# Antibody mutations at the strand surface of a PaaI family thioesterase

Target, a PaaI family thioesterase from Pseudomonadota: MKHPFAELIDLQLEDRAAGSSTLSLTVGAQHLNPHGVAHGAVLYALADTGMGAALYPSLEAGEICATIEIKINYFKPVSAGKVVCKTELINRGKSVANLESRLYVDQTLVAQANGNYAVFRPKRAE

Starting antibody Fv: VH: QVQLVQSGAEVKKPGASVKVSCKAFGYTFTSGSMHWVRQAPGQGLEWVGWINPKNGDTNYAQKFQGRVTMTRDTSISTAYMELSRLRSDDTAVYYCARDDSIRFPFEIWGQGTMVTVSS VL: DIQMTQSPSSVSASVGDRVTIACRASESVYNELNWYQQRPGKAPQLLIYAARRLQSGVPSRFSGSGSGTDFTLTINSLQPEDFATYYCQQDVELPQTFGGGTKLEIK

This is the structural model for those sequences.
Amino acid sequence: MKHPFAELIDLQLEDRAAGSSTLSLTVGAQHLNPHGVAHGAVLYALADTGMGAALYPSLEAGEICATIEIKINYFKPVSAGKVVCKTELINRGKSVANLESRLYVDQTLVAQANGNYAVFRPKRAE
Amino acid sequence: QVQLVQSGAEVKKPGASVKVSCKAFGYTFTSGSMHWVRQAPGQGLEWVGWINPKNGDTNYAQKFQGRVTMTRDTSISTAYMELSRLRSDDTAVYYCARDDSIRFPFEIWGQGTMVTVSS
Amino acid sequence: DIQMTQSPSSVSASVGDRVTIACRASESVYNELNWYQQRPGKAPQLLIYAARRLQSGVPSRFSGSGSGTDFTLTINSLQPEDFATYYCQQDVELPQTFGGGTKLEIK
Repeated sequence: MKHPFAELIDLQLEDRAAGSSTLSLTVGAQHLNPHGVAHGAVLYALADTGMGAALYPSLEAGEICATIEIKINYFKPVSAGKVVCKTELINRGKSVANLESRLYVDQTLVAQANGNYAVFRPKRAE
Repeated sequence: QVQLVQSGAEVKKPGASVKVSCKAFGYTFTSGSMHWVRQAPGQGLEWVGWINPKNGDTNYAQKFQGRVTMTRDTSISTAYMELSRLRSDDTAVYYCARDDSIRFPFEIWGQGTMVTVSS
Repeated sequence: DIQMTQSPSSVSASVGDRVTIACRASESVYNELNWYQQRPGKAPQLLIYAARRLQSGVPSRFSGSGSGTDFTLTINSLQPEDFATYYCQQDVELPQTFGGGTKLEIK
């Protein structure tokens, strides 16, 4: 399965199960803002993709998911190294799933996110 | 096949230093962090610190700060822990343990090195 | 620092028994809780990570549960090789800390 955005920023899927995922990204020059710090959008992308990866294996046939909202808190700047994003499904309701992602560099927590995802079956086109 | 092999037992007097080695086999040495954990006789496990073998960054538990130095030699895939100004309560088995920096549990442990501090 | 408290400190049990070991953290560790088994004279070995996920090669009679501050290791149908000391560990922050251990002895 191609994931063009993940390929663009060099996101790696390390592990996935129903209700959990681990992604990583090694910070390179293309991820940095002018001050040499990883752009917040990079960490957000890890969290968003990680939440989708954790949720997707729990979906029933015909269901899809879509992001409603993600709140991310940035605790420490990241300028280099491998960012590891660990995601856990917190609650899986019928129509809404809640997930949490924690992002680390060398076991130091650098960001945390919580997200809500819609779960639904698409209507027929036409 | 993946293993960590530690140096042999040491007997030291109070005030001396000890340097324990931990050689990695079967994996890329710089792909995970190396932790040191000690266990006094009949006691539980106590985290001493870790080293990032790729860049040499370290973090030490506060009680060892100023007495412990962790280093590595990437050319021989070996990590080192040196503990100085030894006291009798430093008598313990010292383990190295590797995480893969992705999931953070200690998946691989060395066999342990007994360090005995006695007068 | 996060303190980890295990109970009981020891338990005597027979082959075939179900044993439950508790671990409590002084503050939330989310699901970042690992369990290790240490047989006499040996290094610890990873059993369970992320509170409930079995390490490769670990028999299914081992299970972990809990989140936040309260965690449980359960051994169903105890086997002779399970008599060892068990430690919980948080890896959410440095310094990483371990529980005091639970020694499981043959009755």

The site spans β-strands rich in charged residues, including target E14, D15, K86, E88, E100 and R102, together with V84 and Y104. An adjoining loop carries target D106 and Q107. Binder residues are marked VH or VL, and each chain is numbered sequentially. All structures and effects described here are computed, and none has been confirmed by experiment.

## 1. VH S101P

Swapped into the starting design, VH S101P is predicted to impair binding. The CDR-H3 serine only grazes target V84, yet with proline the complex cannot be modelled reliably. Proline may restrict the loop in a way that displaces its neighbours.

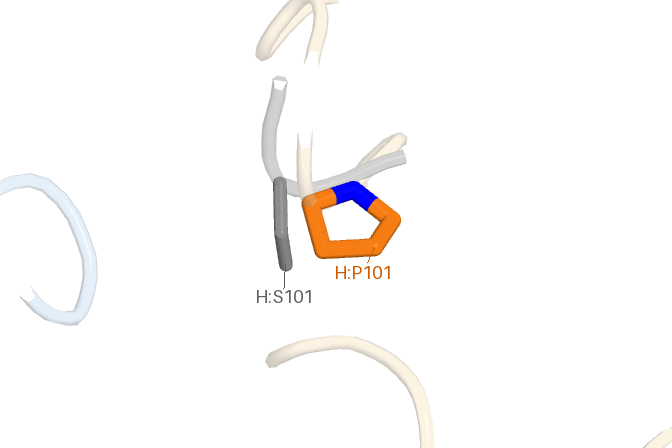
VH S101P, with the old side chain gray and the new one orange; target residues, blue in other close-ups, are too distant to be drawn. Here and below, any dashes link polar atoms that lie close in one sampled model; the description keeps to bonds found in a majority of the models.

## 2. VL V92L

With VL V92L, the predicted affinity falls. The CDR-L3 valine lies at the fringe of target Y104 and Q107, and the leucine design has no dependable placement on the target. There may be too little room for a longer side chain.

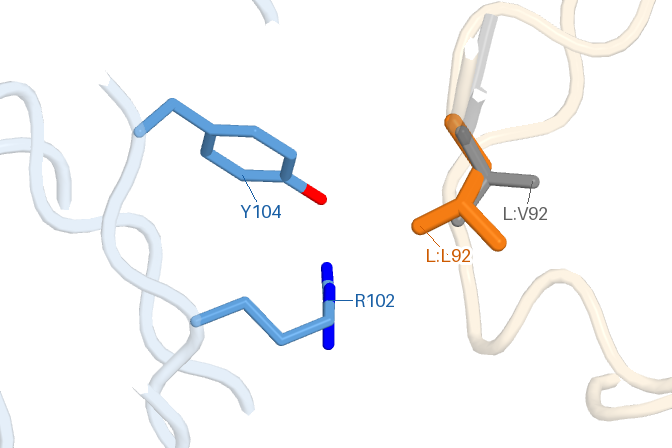
VL V92L beside target R102 and Y104.

## 3. VH N52Y

Next is VH N52Y, which hurts modelled binding. The CDR-H2 asparagine hydrogen-bonds to target D106, whereas the tyrosine design yields no reliable complex. A bulky ring probably cannot reproduce the geometry of the short amide.

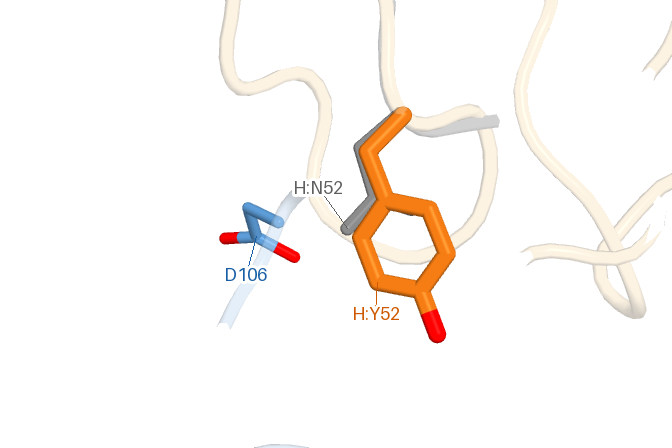
VH N52Y beside target D106.

## 4. VL Q96R

If VL Q96R is introduced, binding is expected to improve. Both glutamine and arginine hydrogen-bond from CDR-L3 to target Q107, so the contacts alone do not explain the gain. A positive charge may suit a loop that also carries the acidic target D106. The mutation is carried forward.

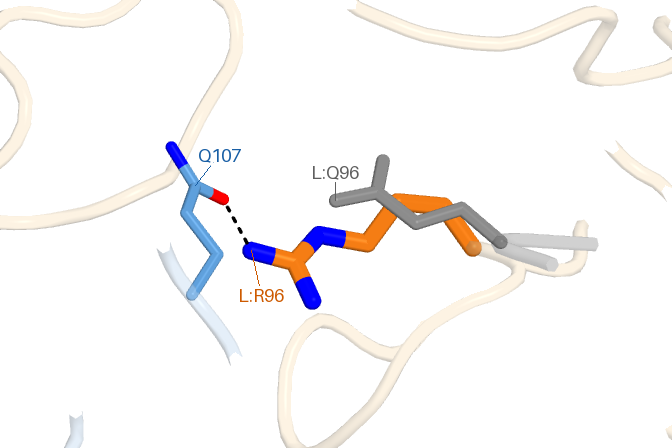
VL Q96R beside target Q107.

## 5. VH N55S, VH F106L and VL Y30H

Swapped into the best design so far, VH N55S, VH F106L and VL Y30H together boost predicted binding. In CDR-L1, VL Y30 rests against target E100 and R102; histidine keeps the R102 contact and hydrogen-bonds to E100. VL R53 also gains contact with target A17.

VH N55S gives up a marginal contact with target D106, and neither residue at VH 106 engages the target consistently. No single mutation can be credited, and all three are kept.

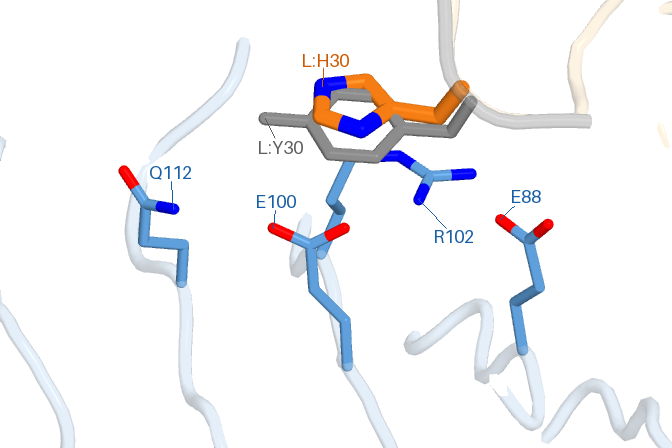
VL Y30H among target E88, E100, R102 and Q112.

## 6. VH G32S, VH I102V and VL H30Y

With VH G32S, VH I102V and VL H30Y, computed affinity falls. VL Y30 stays against target R102 but lacks the hydrogen bond to E100. VH V102 meets target E14 as isoleucine does, while VH 32 has no lasting contact before or after.

VH S33 loses a hydrogen bond to target Q107, although VH F104 gains packing with target V84, and VL R96 with target Q107. The cause of the decline is unresolved, and the set is dropped.

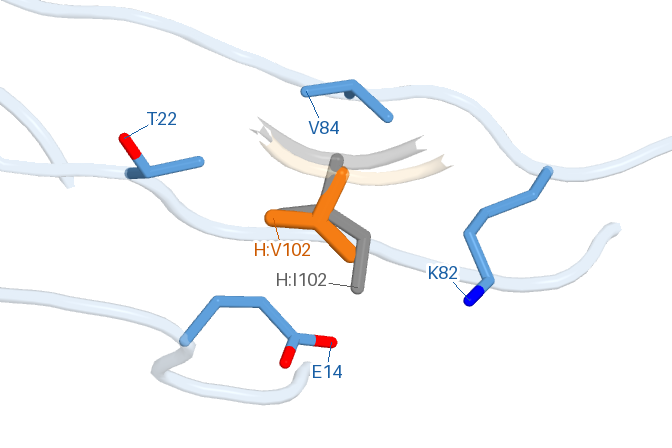
VH I102V with target E14, T22, K82 and V84.

## 7. VH F104T

VH F104T severely hurts predicted binding. The CDR-H3 phenylalanine lies against target K86, Y104 and Q107, and with threonine no reliable complex emerges. The broad ring probably covers the lysine's aliphatic stem and the adjacent tyrosine in a way that a small polar residue cannot.

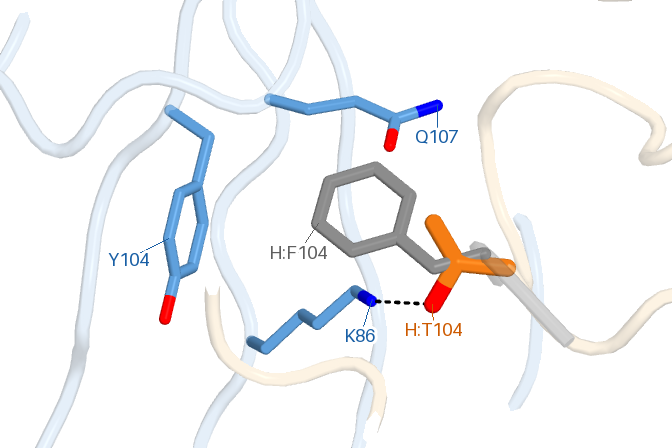
VH F104T with target K86, Y104 and Q107.

## 8. VL H30Y

If VL H30Y is introduced alone, little change in binding is expected. Tyrosine trades the hydrogen bond to target E100 for packing against it and keeps contact with R102. Histidine is retained, but the near tie suggests that the VH mutations drive the outcomes of designs 5 and 6.

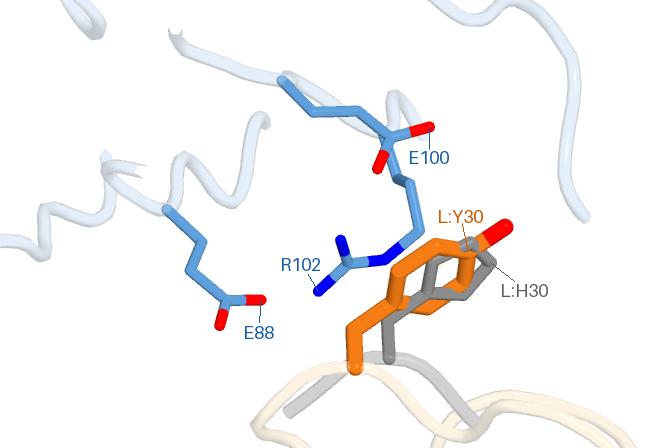
VL H30Y with target E88, E100 and R102.

## 9. VH W50P

Placed in the best design so far, VH W50P greatly impairs modelled binding. The CDR-H2 tryptophan leans on target D106; proline makes no persistent contact, and the bond from VH S33 to target Q107 disappears. Lost bulk and a distorted backbone may both contribute.

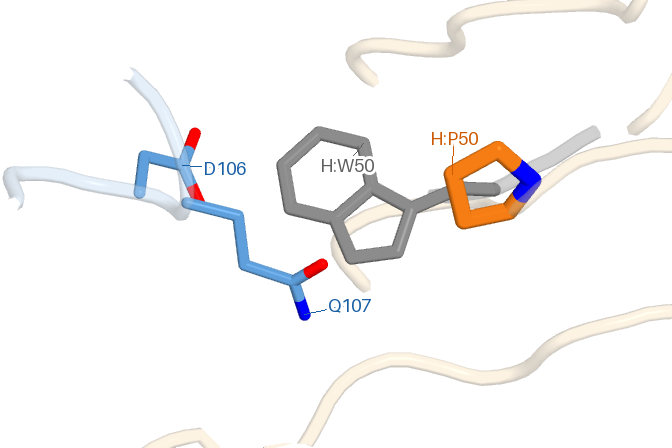
VH W50P near target D106 and Q107.

## 10. VL L94F

With VL L94F, the predicted affinity rises. The CDR-L3 leucine only brushes target Q107, whereas phenylalanine packs against it. The larger, flat side chain probably fills space beside the target loop. This becomes the best design so far.

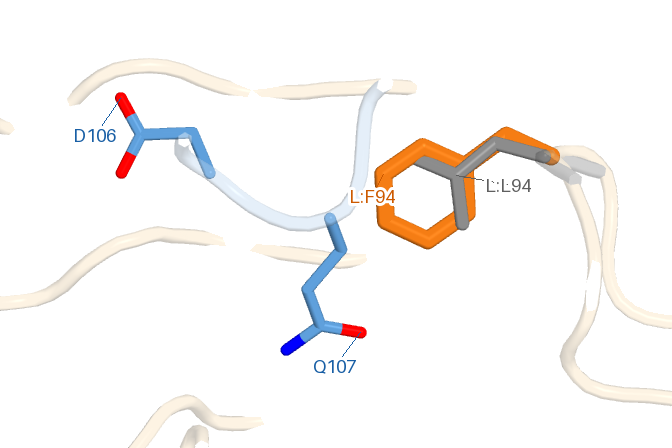
VL L94F near target D106 and Q107.

## 11. VH M34I, VH I102V and VL R96Q

The next design combines VH M34I, VH I102V and VL R96Q, and it weakens computed binding. VH 34 stays off the interface. VH V102 keeps target E14 but loses the contact that isoleucine now makes with K82. VL Q96 still hydrogen-bonds to target Q107, while VH S33 no longer does. Design 4 makes the loss of arginine a likely contributor. None of these mutations is kept.

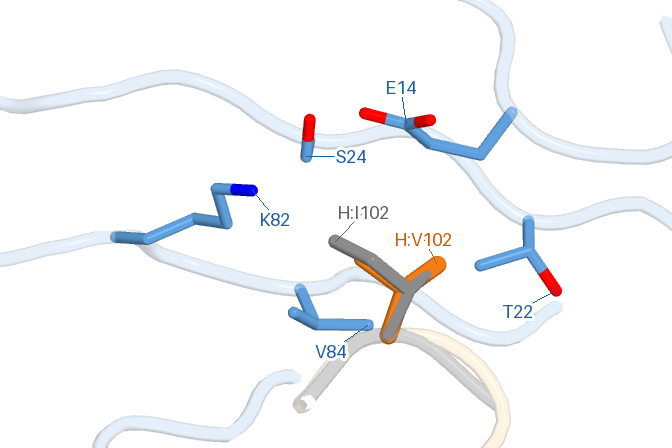
VH I102V with target E14, T22, S24, K82 and V84.

## 12. VH W50Y, VL H30K and VL E32V

If VH W50Y, VL H30K and VL E32V are introduced, the prediction is a large loss of binding, with no trustworthy complex. Beforehand, VL E32 forms a salt bridge with target K86 and a hydrogen bond to Y104, neither of which a valine side chain can make. VL H30K replaces the partner of target E100 and could bring a repelling charge near R102. VH W50 by now only skims target D106 and Q107. The individual effects cannot be separated.

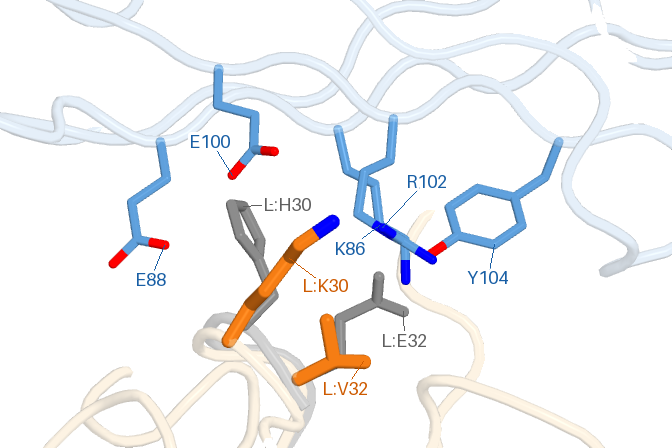
VL H30K and VL E32V, overlaid on the earlier design's pose, with target K86, E88, E100, R102 and Y104.

## 13. VH G32P, VH S55N and VL F94A

Swapped in together, VH G32P, VH S55N and VL F94A sharply impair predicted binding. VL F94A removes the ring that lies against target Q107, a plausible cost given design 10. Neither VH position contacts the target steadily, although proline could reshape CDR-H1. VH S33 loses its bond to target Q107, and moving VH D57 away from the like-charged target D106 does not rescue the design.

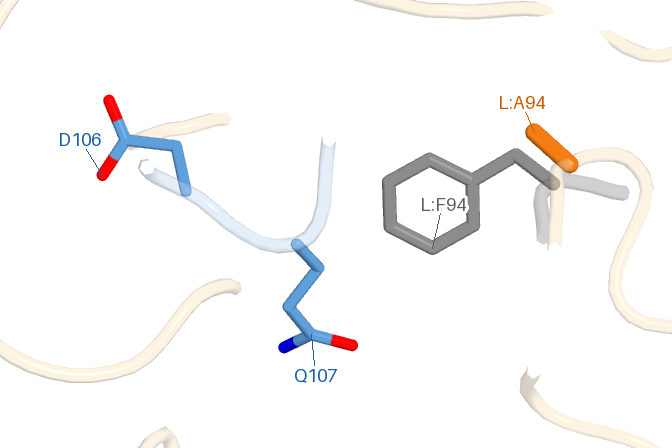
VL F94A near target D106 and Q107.

## 14. VH P53A, VH I102V and VH P105Y

With VH P53A, VH I102V and VH P105Y, modelled affinity stays about where it was. VH 53 and VH 105 make no stable target contact in either form. VH V102 keeps target E14 but loses K82, and VH S33 loses its bond to target Q107. A new hydrogen bond from VH R103 to the backbone of target E14 may compensate. The set is not carried forward.

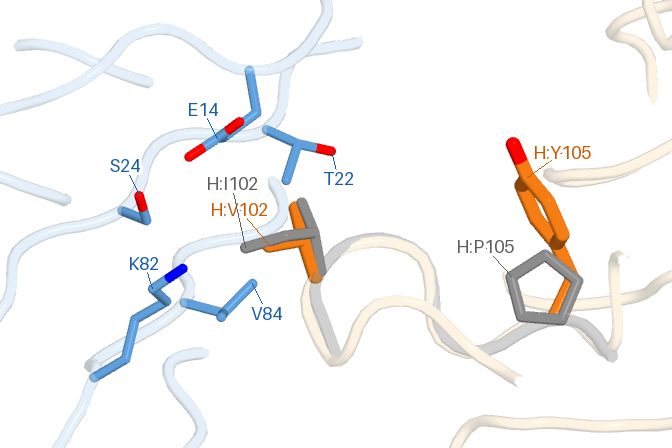
VH I102V and VH P105Y with target E14, T22, S24, K82 and V84.

## The resulting design and the target's preferences

Design 10 is the best overall, carrying VH N55S and F106L with VL Y30H, L94F and Q96R. Its interface is modelled with confidence, and it is predicted to bind far better than the starting design.

Final sequence: VH: QVQLVQSGAEVKKPGASVKVSCKAFGYTFTSGSMHWVRQAPGQGLEWVGWINPKSGDTNYAQKFQGRVTMTRDTSISTAYMELSRLRSDDTAVYYCARDDSIRFPLEIWGQGTMVTVSS VL: DIQMTQSPSSVSASVGDRVTIACRASESVHNELNWYQQRPGKAPQLLIYAARRLQSGVPSRFSGSGSGTDFTLTINSLQPEDFATYYCQQDVEFPRTFGGGTKLEIK

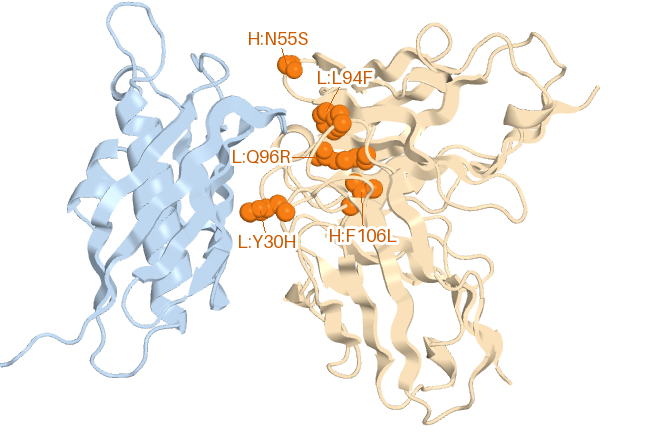
The final complex, with the target pale blue, the binder pale orange and side chains that differ from the start as orange spheres.

The predictions favor enclosing the target loop. Target Q107 is best served by an aromatic ring at VL 94 and arginine at VL 96, alongside hydrogen bonds from VH S33 and VH D99. Near target D106, they favor keeping the short amide of VH N52 and the tryptophan at VH 50.

On the strands, they favor the ring of VH F104 against target K86 and Y104. Complementary charges flank it, with VL E32 pairing with target K86 and VL R53 with target D15. VH I102 covers target E14 and K82, and either histidine or tyrosine serves at VL 30.

The predictions argue against proline at VH 50 or VH 101, tyrosine at VH 52, leucine at VL 92 and a small polar residue at VH 104. Replacing VH G32 or VL E32 also warrants caution, although that evidence comes only from combined mutations.